# Variants of a minibinder against a RelE/ParE family toxin

The target was a type II toxin-antitoxin system RelE/ParE family toxin.

Target sequence: MTYELEFSKNALKKFDKLNPQIAEQFIRKLEAILENPKIPKNKLSGSIDLYKIKLRSAGYRLVYKVKDDVVVVLVLDVDRRDSIYKSL

Starting binder sequence: SEALEKKYGSEGLSPEARRDVDELRREVEEVKRKFDEGLLSEEELEEKGREFRRKSRELYKKYPKSQHRALFFHYVELNMRLQKIRRAMARQ

Backbone model:
Amino acid sequence: MTYELEFSKNALKKFDKLNPQIAEQFIRKLEAILENPKIPKNKLSGSIDLYKIKLRSAGYRLVYKVKDDVVVVLVLDVDRRDSIYKSL
Amino acid sequence: SEALEKKYGSEGLSPEARRDVDELRREVEEVKRKFDEGLLSEEELEEKGREFRRKSRELYKKYPKSQHRALFFHYVELNMRLQKIRRAMARQ
């Protein structure tokens, strides 16, 4: 059974405003993970149920939570990630 | 606009699939209209959400894999519309 896709209020707003080409890339990756969303290499360190999807060339990241009890992938955030801003 | 057409995945759907997706879109638009008019109950919204998910899965089974990316784009877009309505209703 495929997980259902939900968005938090924060993620809904950010995803809705994404550049269409970036949104398309995330949608393709979300489609790929919905059958089996617990991908160990993408798990956030120190979390039980949080995972990342990265668009490395575009510099974007998406964070989702896997809610097994209700069979839902919940998108929590999507944002541009500039390593320079994080270093400053 | 051209960017919106790319977002919705208009490429990759047969005419038959486009008609089915358009029907789903009209159903979601009716839910929005009822919400805006104050005519939508929480129970009705949840029922429409279940129906939308069922019909979306049926379209996925009905059409070949070559169309699944475009179908998924429309599923995401329409699902987000329903989730926006649900969150707006919860604030009332």

All structures and binding outcomes described here were predicted by computation, and none was measured in an experiment.

1. When introduced into the starting binder, Q to F at position 83 was predicted to impair binding. Q83, on binder helix 4, had hydrogen-bonded to the backbone of target L5 and F7 and rested against E6. The variant could not be placed reliably, perhaps because a phenyl ring cannot hydrogen-bond to a strand. The starting design remained the parent, the best design so far and the basis for the next step.

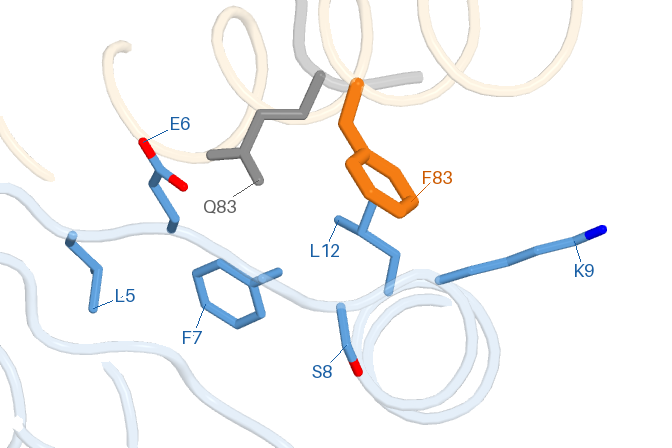
Q to F at position 83, with the old side chain gray, the new one orange and target residues, including L5, E6 and F7, blue. Only one of the repeated predictions is pictured each time, with dashes for its possible hydrogen bonds; the discussion ignores those that don't recur across predictions.

2. Here K to Y at position 84 lowered predicted binding. In the parent, this helix 4 lysine lay against target L12 and formed a salt bridge with D16. No dependable arrangement emerged with tyrosine, possibly because the positive charge was gone.

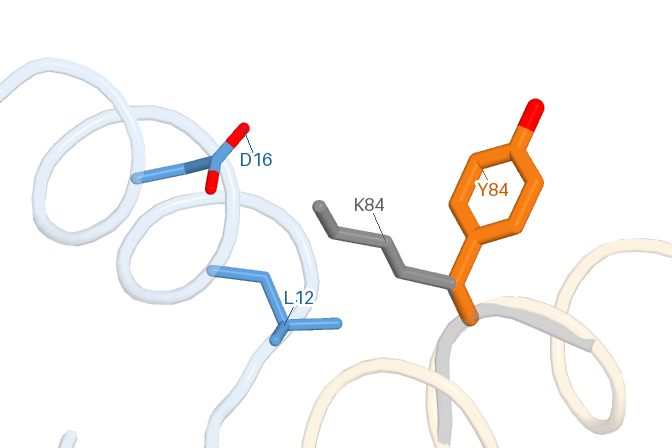
K to Y at position 84, overlaid on the parent's pose beside target L12 and D16.

3. The mutation R to E at position 91 amounted to a large upgrade in predicted binding. R91, at the end of helix 4, had held a positive charge near target K9. Glutamate formed a salt bridge with that lysine, and binder Y75 gained packing against target L5. Turning repulsion into attraction probably explained the gain, and this variant became the parent.

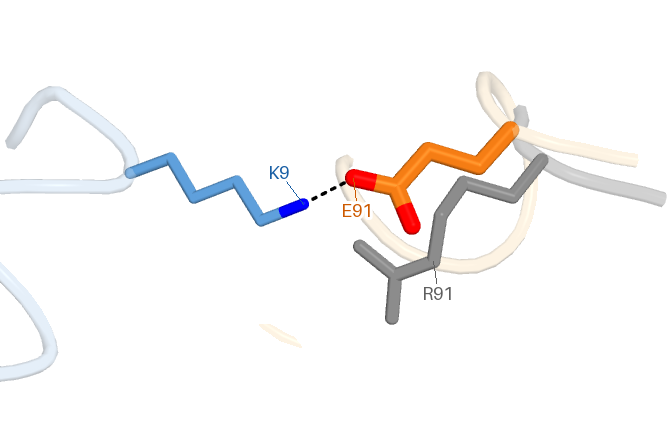
R to E at position 91, with target K9.

4. When made in the new parent, Y to F at position 60 greatly impaired modelled binding. Y60, on helix 3, had hydrogen-bonded to target E31, whereas phenylalanine, lacking the hydroxyl, kept no consistent contact. Packing of binder Y75 on target L5 and of binder M80 on target D16 also disappeared. E31 appeared to need a polar partner here.

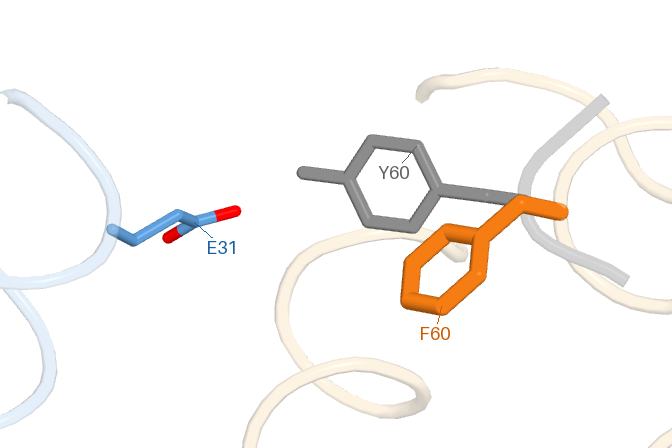
Y to F at position 60, with target E31.

5. In this step, K to I at position 84 sharply lowered computed binding, and the binder's placement became uncertain. Isoleucine could in principle pack against target L12 but could not replace the salt bridge to D16, suggesting that hydrophobic contact alone was insufficient.

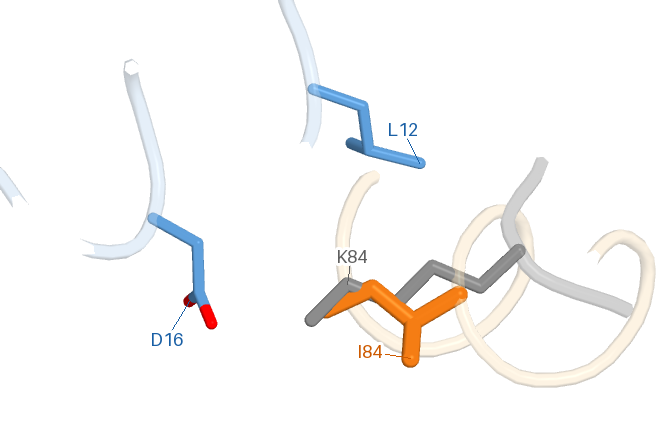
K to I at position 84, with target L12 and D16.

6. Y to L at position 75 was a major downgrade to predicted binding. The helix 4 tyrosine had hydrogen-bonded to target E4 and the backbone of L5, while also packing against L5. The leucine variant gave no trustworthy complex, plausibly because a shorter, nonpolar side chain could not supply those bonds to the strand.

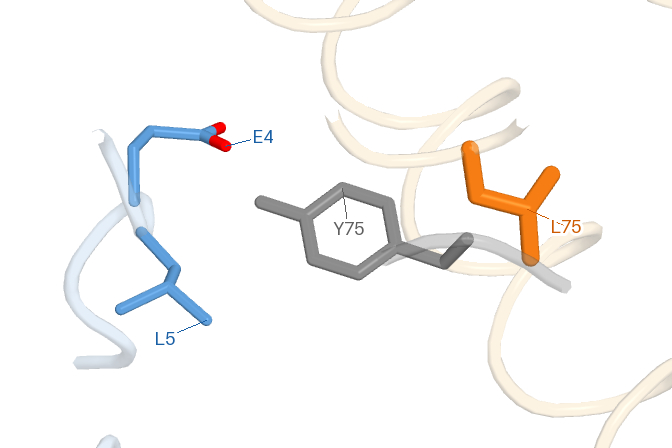
Y to L at position 75, with target E4 and L5.

7. When introduced into the parent, F to L at position 72 was predicted to impair binding severely. F72, on helix 4, had nestled against I27, L30, E31 and L34 of a target helix. With leucine the binding mode was unresolved, so this patch seemed to require the size or flat shape of the ring as well as hydrophobicity.

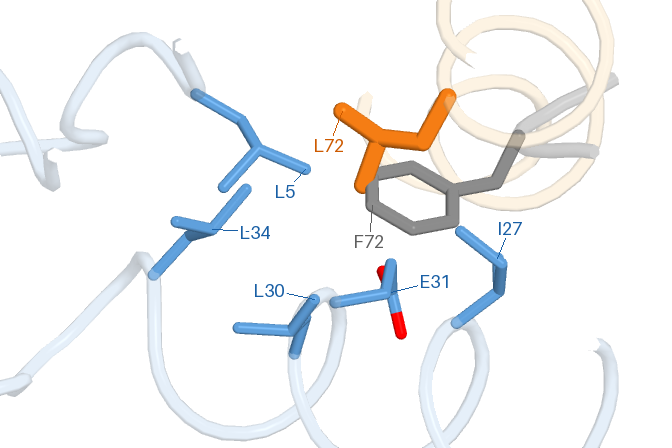
F to L at position 72, with target L5, I27, L30, E31 and L34.

8. Here Q to N at position 83 greatly lowered expected binding. In this parent, glutamine contacted target E6 and hydrogen-bonded to the backbone of F7. Asparagine retained the amide but yielded no reliable placement, possibly because it was one methylene too short to reach that backbone.

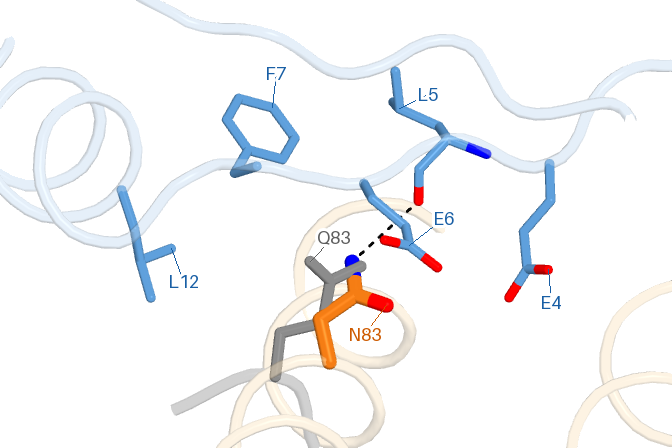
Q to N at position 83, with target residues including L5, E6 and F7.

9. Y to R at position 60 represented an upgrade to predicted binding. The hydrogen bond to target E31 became a salt bridge, although binder M80 lost contact with target D16. Together with the phenylalanine result, this suggested that E31 favored a hydrogen-bond donor, especially a positively charged one. The mutation was carried forward alongside E91.

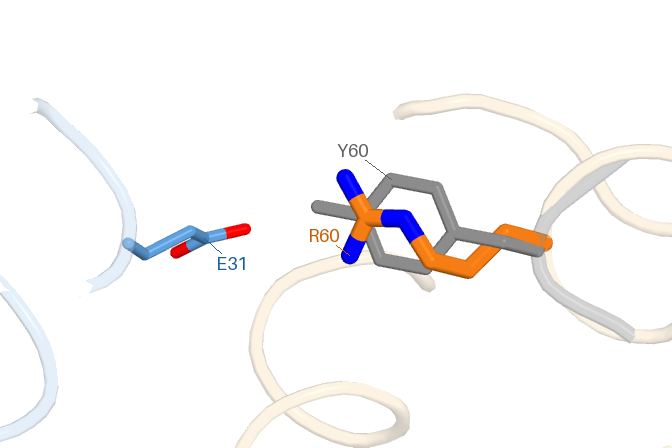
Y to R at position 60, with target E31.

10. When placed in this parent, M to V at position 80 impaired modelled binding. Both side chains packed from helix 4 against target F7, L12 and F15, so the direct contacts did not explain the decline. Elsewhere, binder K84 gained packing on target D16, while binder Y8 lost a hydrogen bond to target E24.

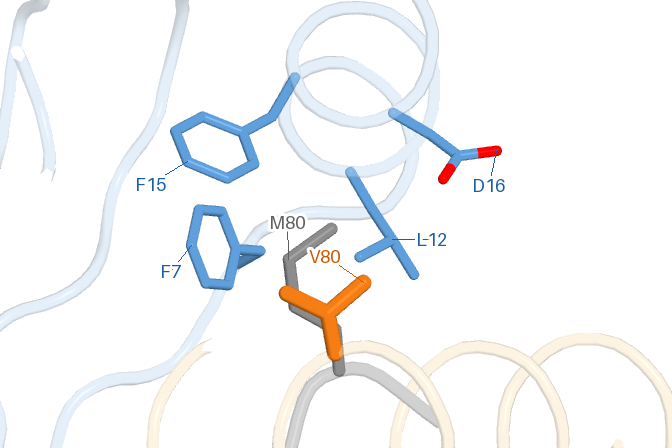
M to V at position 80, with target F7, L12, F15 and D16.

11. In this step, F to Y at position 72 lowered predicted binding steeply and left no well-defined complex. The only addition was a hydroxyl, which may have been too bulky or too polar for the surface that phenylalanine had covered around target I27, L30 and L34.

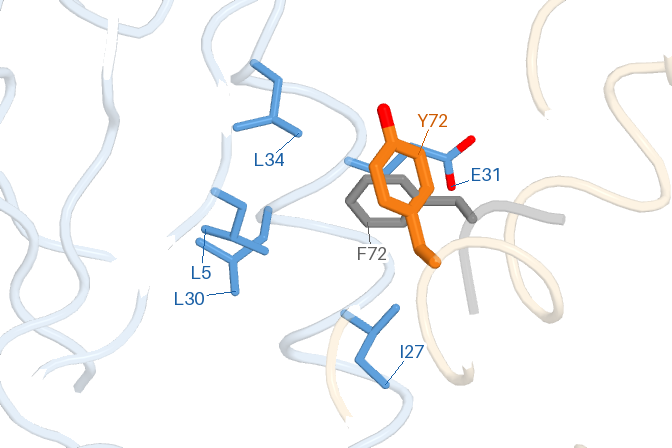
F to Y at position 72, with target L5, I27, L30, E31 and L34.

12. F to T at position 72 was a severe downgrade to computed binding, and the variant could not be positioned with confidence. Small, polar threonine probably could not cover the hydrophobic patch as the ring had, and its β-branching is also generally unfavorable in a helix.

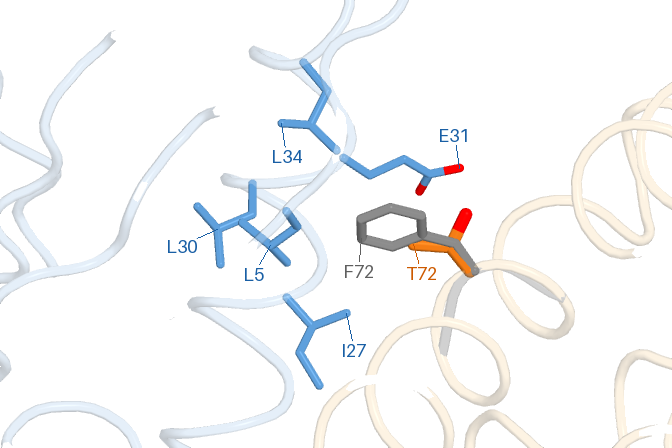
F to T at position 72, overlaid on the parent's pose near target I27, L30, E31 and L34.

13. When introduced into the parent, M to W at position 80 was expected to impair binding greatly. Flexible methionine had fitted against target F7, L12 and F15, but no credible bound arrangement was found with tryptophan. Its rigid indole may have been too large for that space.

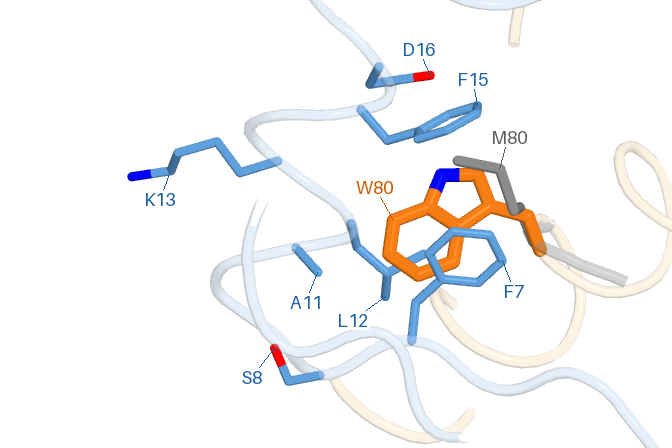
M to W at position 80, overlaid on the parent's pose near target F7, L12, F15 and D16.

14. Here R to Y at position 87 raised predicted binding. R87, on helix 4, had hydrogen-bonded to the backbone of target F7 and lain against S8 and K9. Tyrosine kept these contacts and added a hydrogen bond to the K9 backbone and packing on L12. Binder M80 and K84 also gained packing on target D16. The broader fit, perhaps helped by removing a positive charge near K9, likely accounted for the improvement, and the variant became the parent.

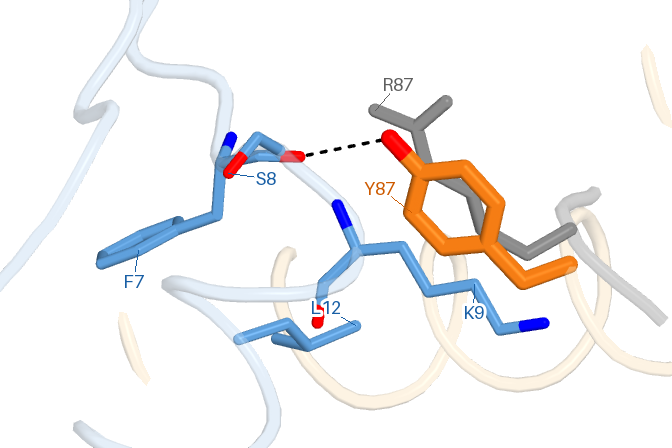
R to Y at position 87, with target F7, S8, K9 and L12.

15. K to R at position 84 was roughly neutral for predicted binding. Arginine preserved the salt bridge with target D16 but not the packing on L12 and D16. Binder R69 also lost a salt bridge to target E31, and binder M80 its contact with D16. Set against tyrosine and isoleucine, this implied that charge mattered most here. The parent kept its lysine.

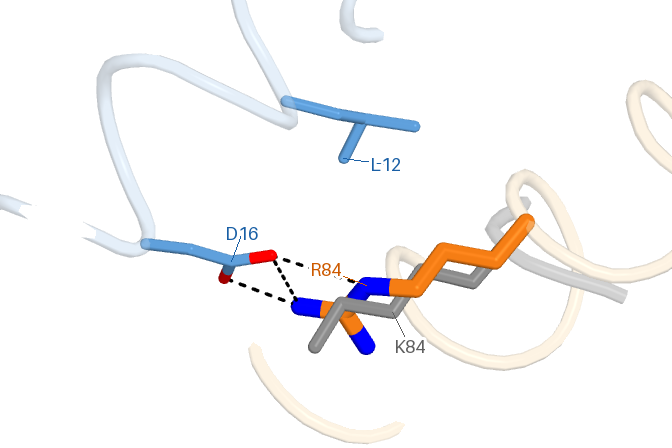
K to R at position 84, with target L12 and D16.

16. When made in the parent, Y to Q at position 75 impaired computed binding. Glutamine retained none of tyrosine's contacts with target E4 and L5 in a stable form, and binder M80 and K84 no longer packed on target D16. As leucine had also fared poorly, the position seemed to need tyrosine's combination of reach, ring and hydroxyl.

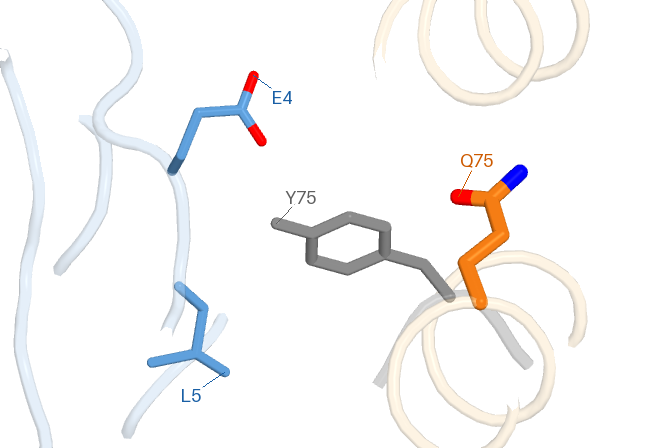
Y to Q at position 75, with target E4 and L5.

17. Here M to F at position 80 lowered modelled binding. Phenylalanine still touched target F7, L12 and F15, but not D16. Binder V76 lost its packing on target L5 and F7, as did binder K84 on target D16. The ring may have displaced its neighbors, and the valine and tryptophan results likewise pointed to a preference for a flexible, unbranched chain.

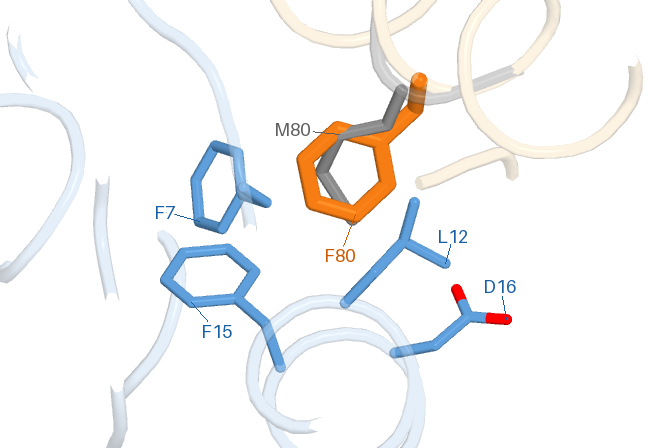
M to F at position 80, with target F7, L12, F15 and D16.

The best design overall came from step 14 and combined R to E at position 91, Y to R at position 60 and R to Y at position 87. Its predicted binding was far better than that of the start, and its interface was modelled with confidence.

Final binder sequence: SEALEKKYGSEGLSPEARRDVDELRREVEEVKRKFDEGLLSEEELEEKGREFRRKSRELRKKYPKSQHRALFFHYVELNMRLQKIRYAMAEQ

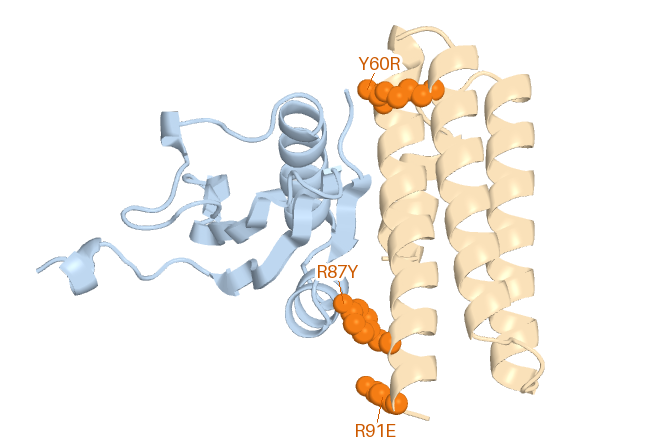
The final complex, with the target pale blue, the binder pale orange and side chains that differ from the start as orange spheres.

The predictions favored an interface carried mainly by binder helix 4. At its hydrophobic center, they preferred phenylalanine at position 72 against target I27, L30 and L34, and methionine at 80 against target F7, L12 and F15. Along the target's strand and the residues just beyond it, they favored side chains able to hydrogen-bond to the backbone: tyrosine at 75, glutamine at 83 and tyrosine at 87. Binder V76 and N79 also contacted the strand but were not varied. Around this center, the predictions rewarded complementary charges, with arginine at 60 for target E31, lysine or arginine at 84 for target D16, and glutamate at 91 for target K9. They disfavored smaller or hydroxyl-bearing residues at 72, branched or aromatic residues at 80, loss of hydrogen-bonding ability or reach at 60, 75 and 83, uncharged residues at 84, and a positive charge at 91.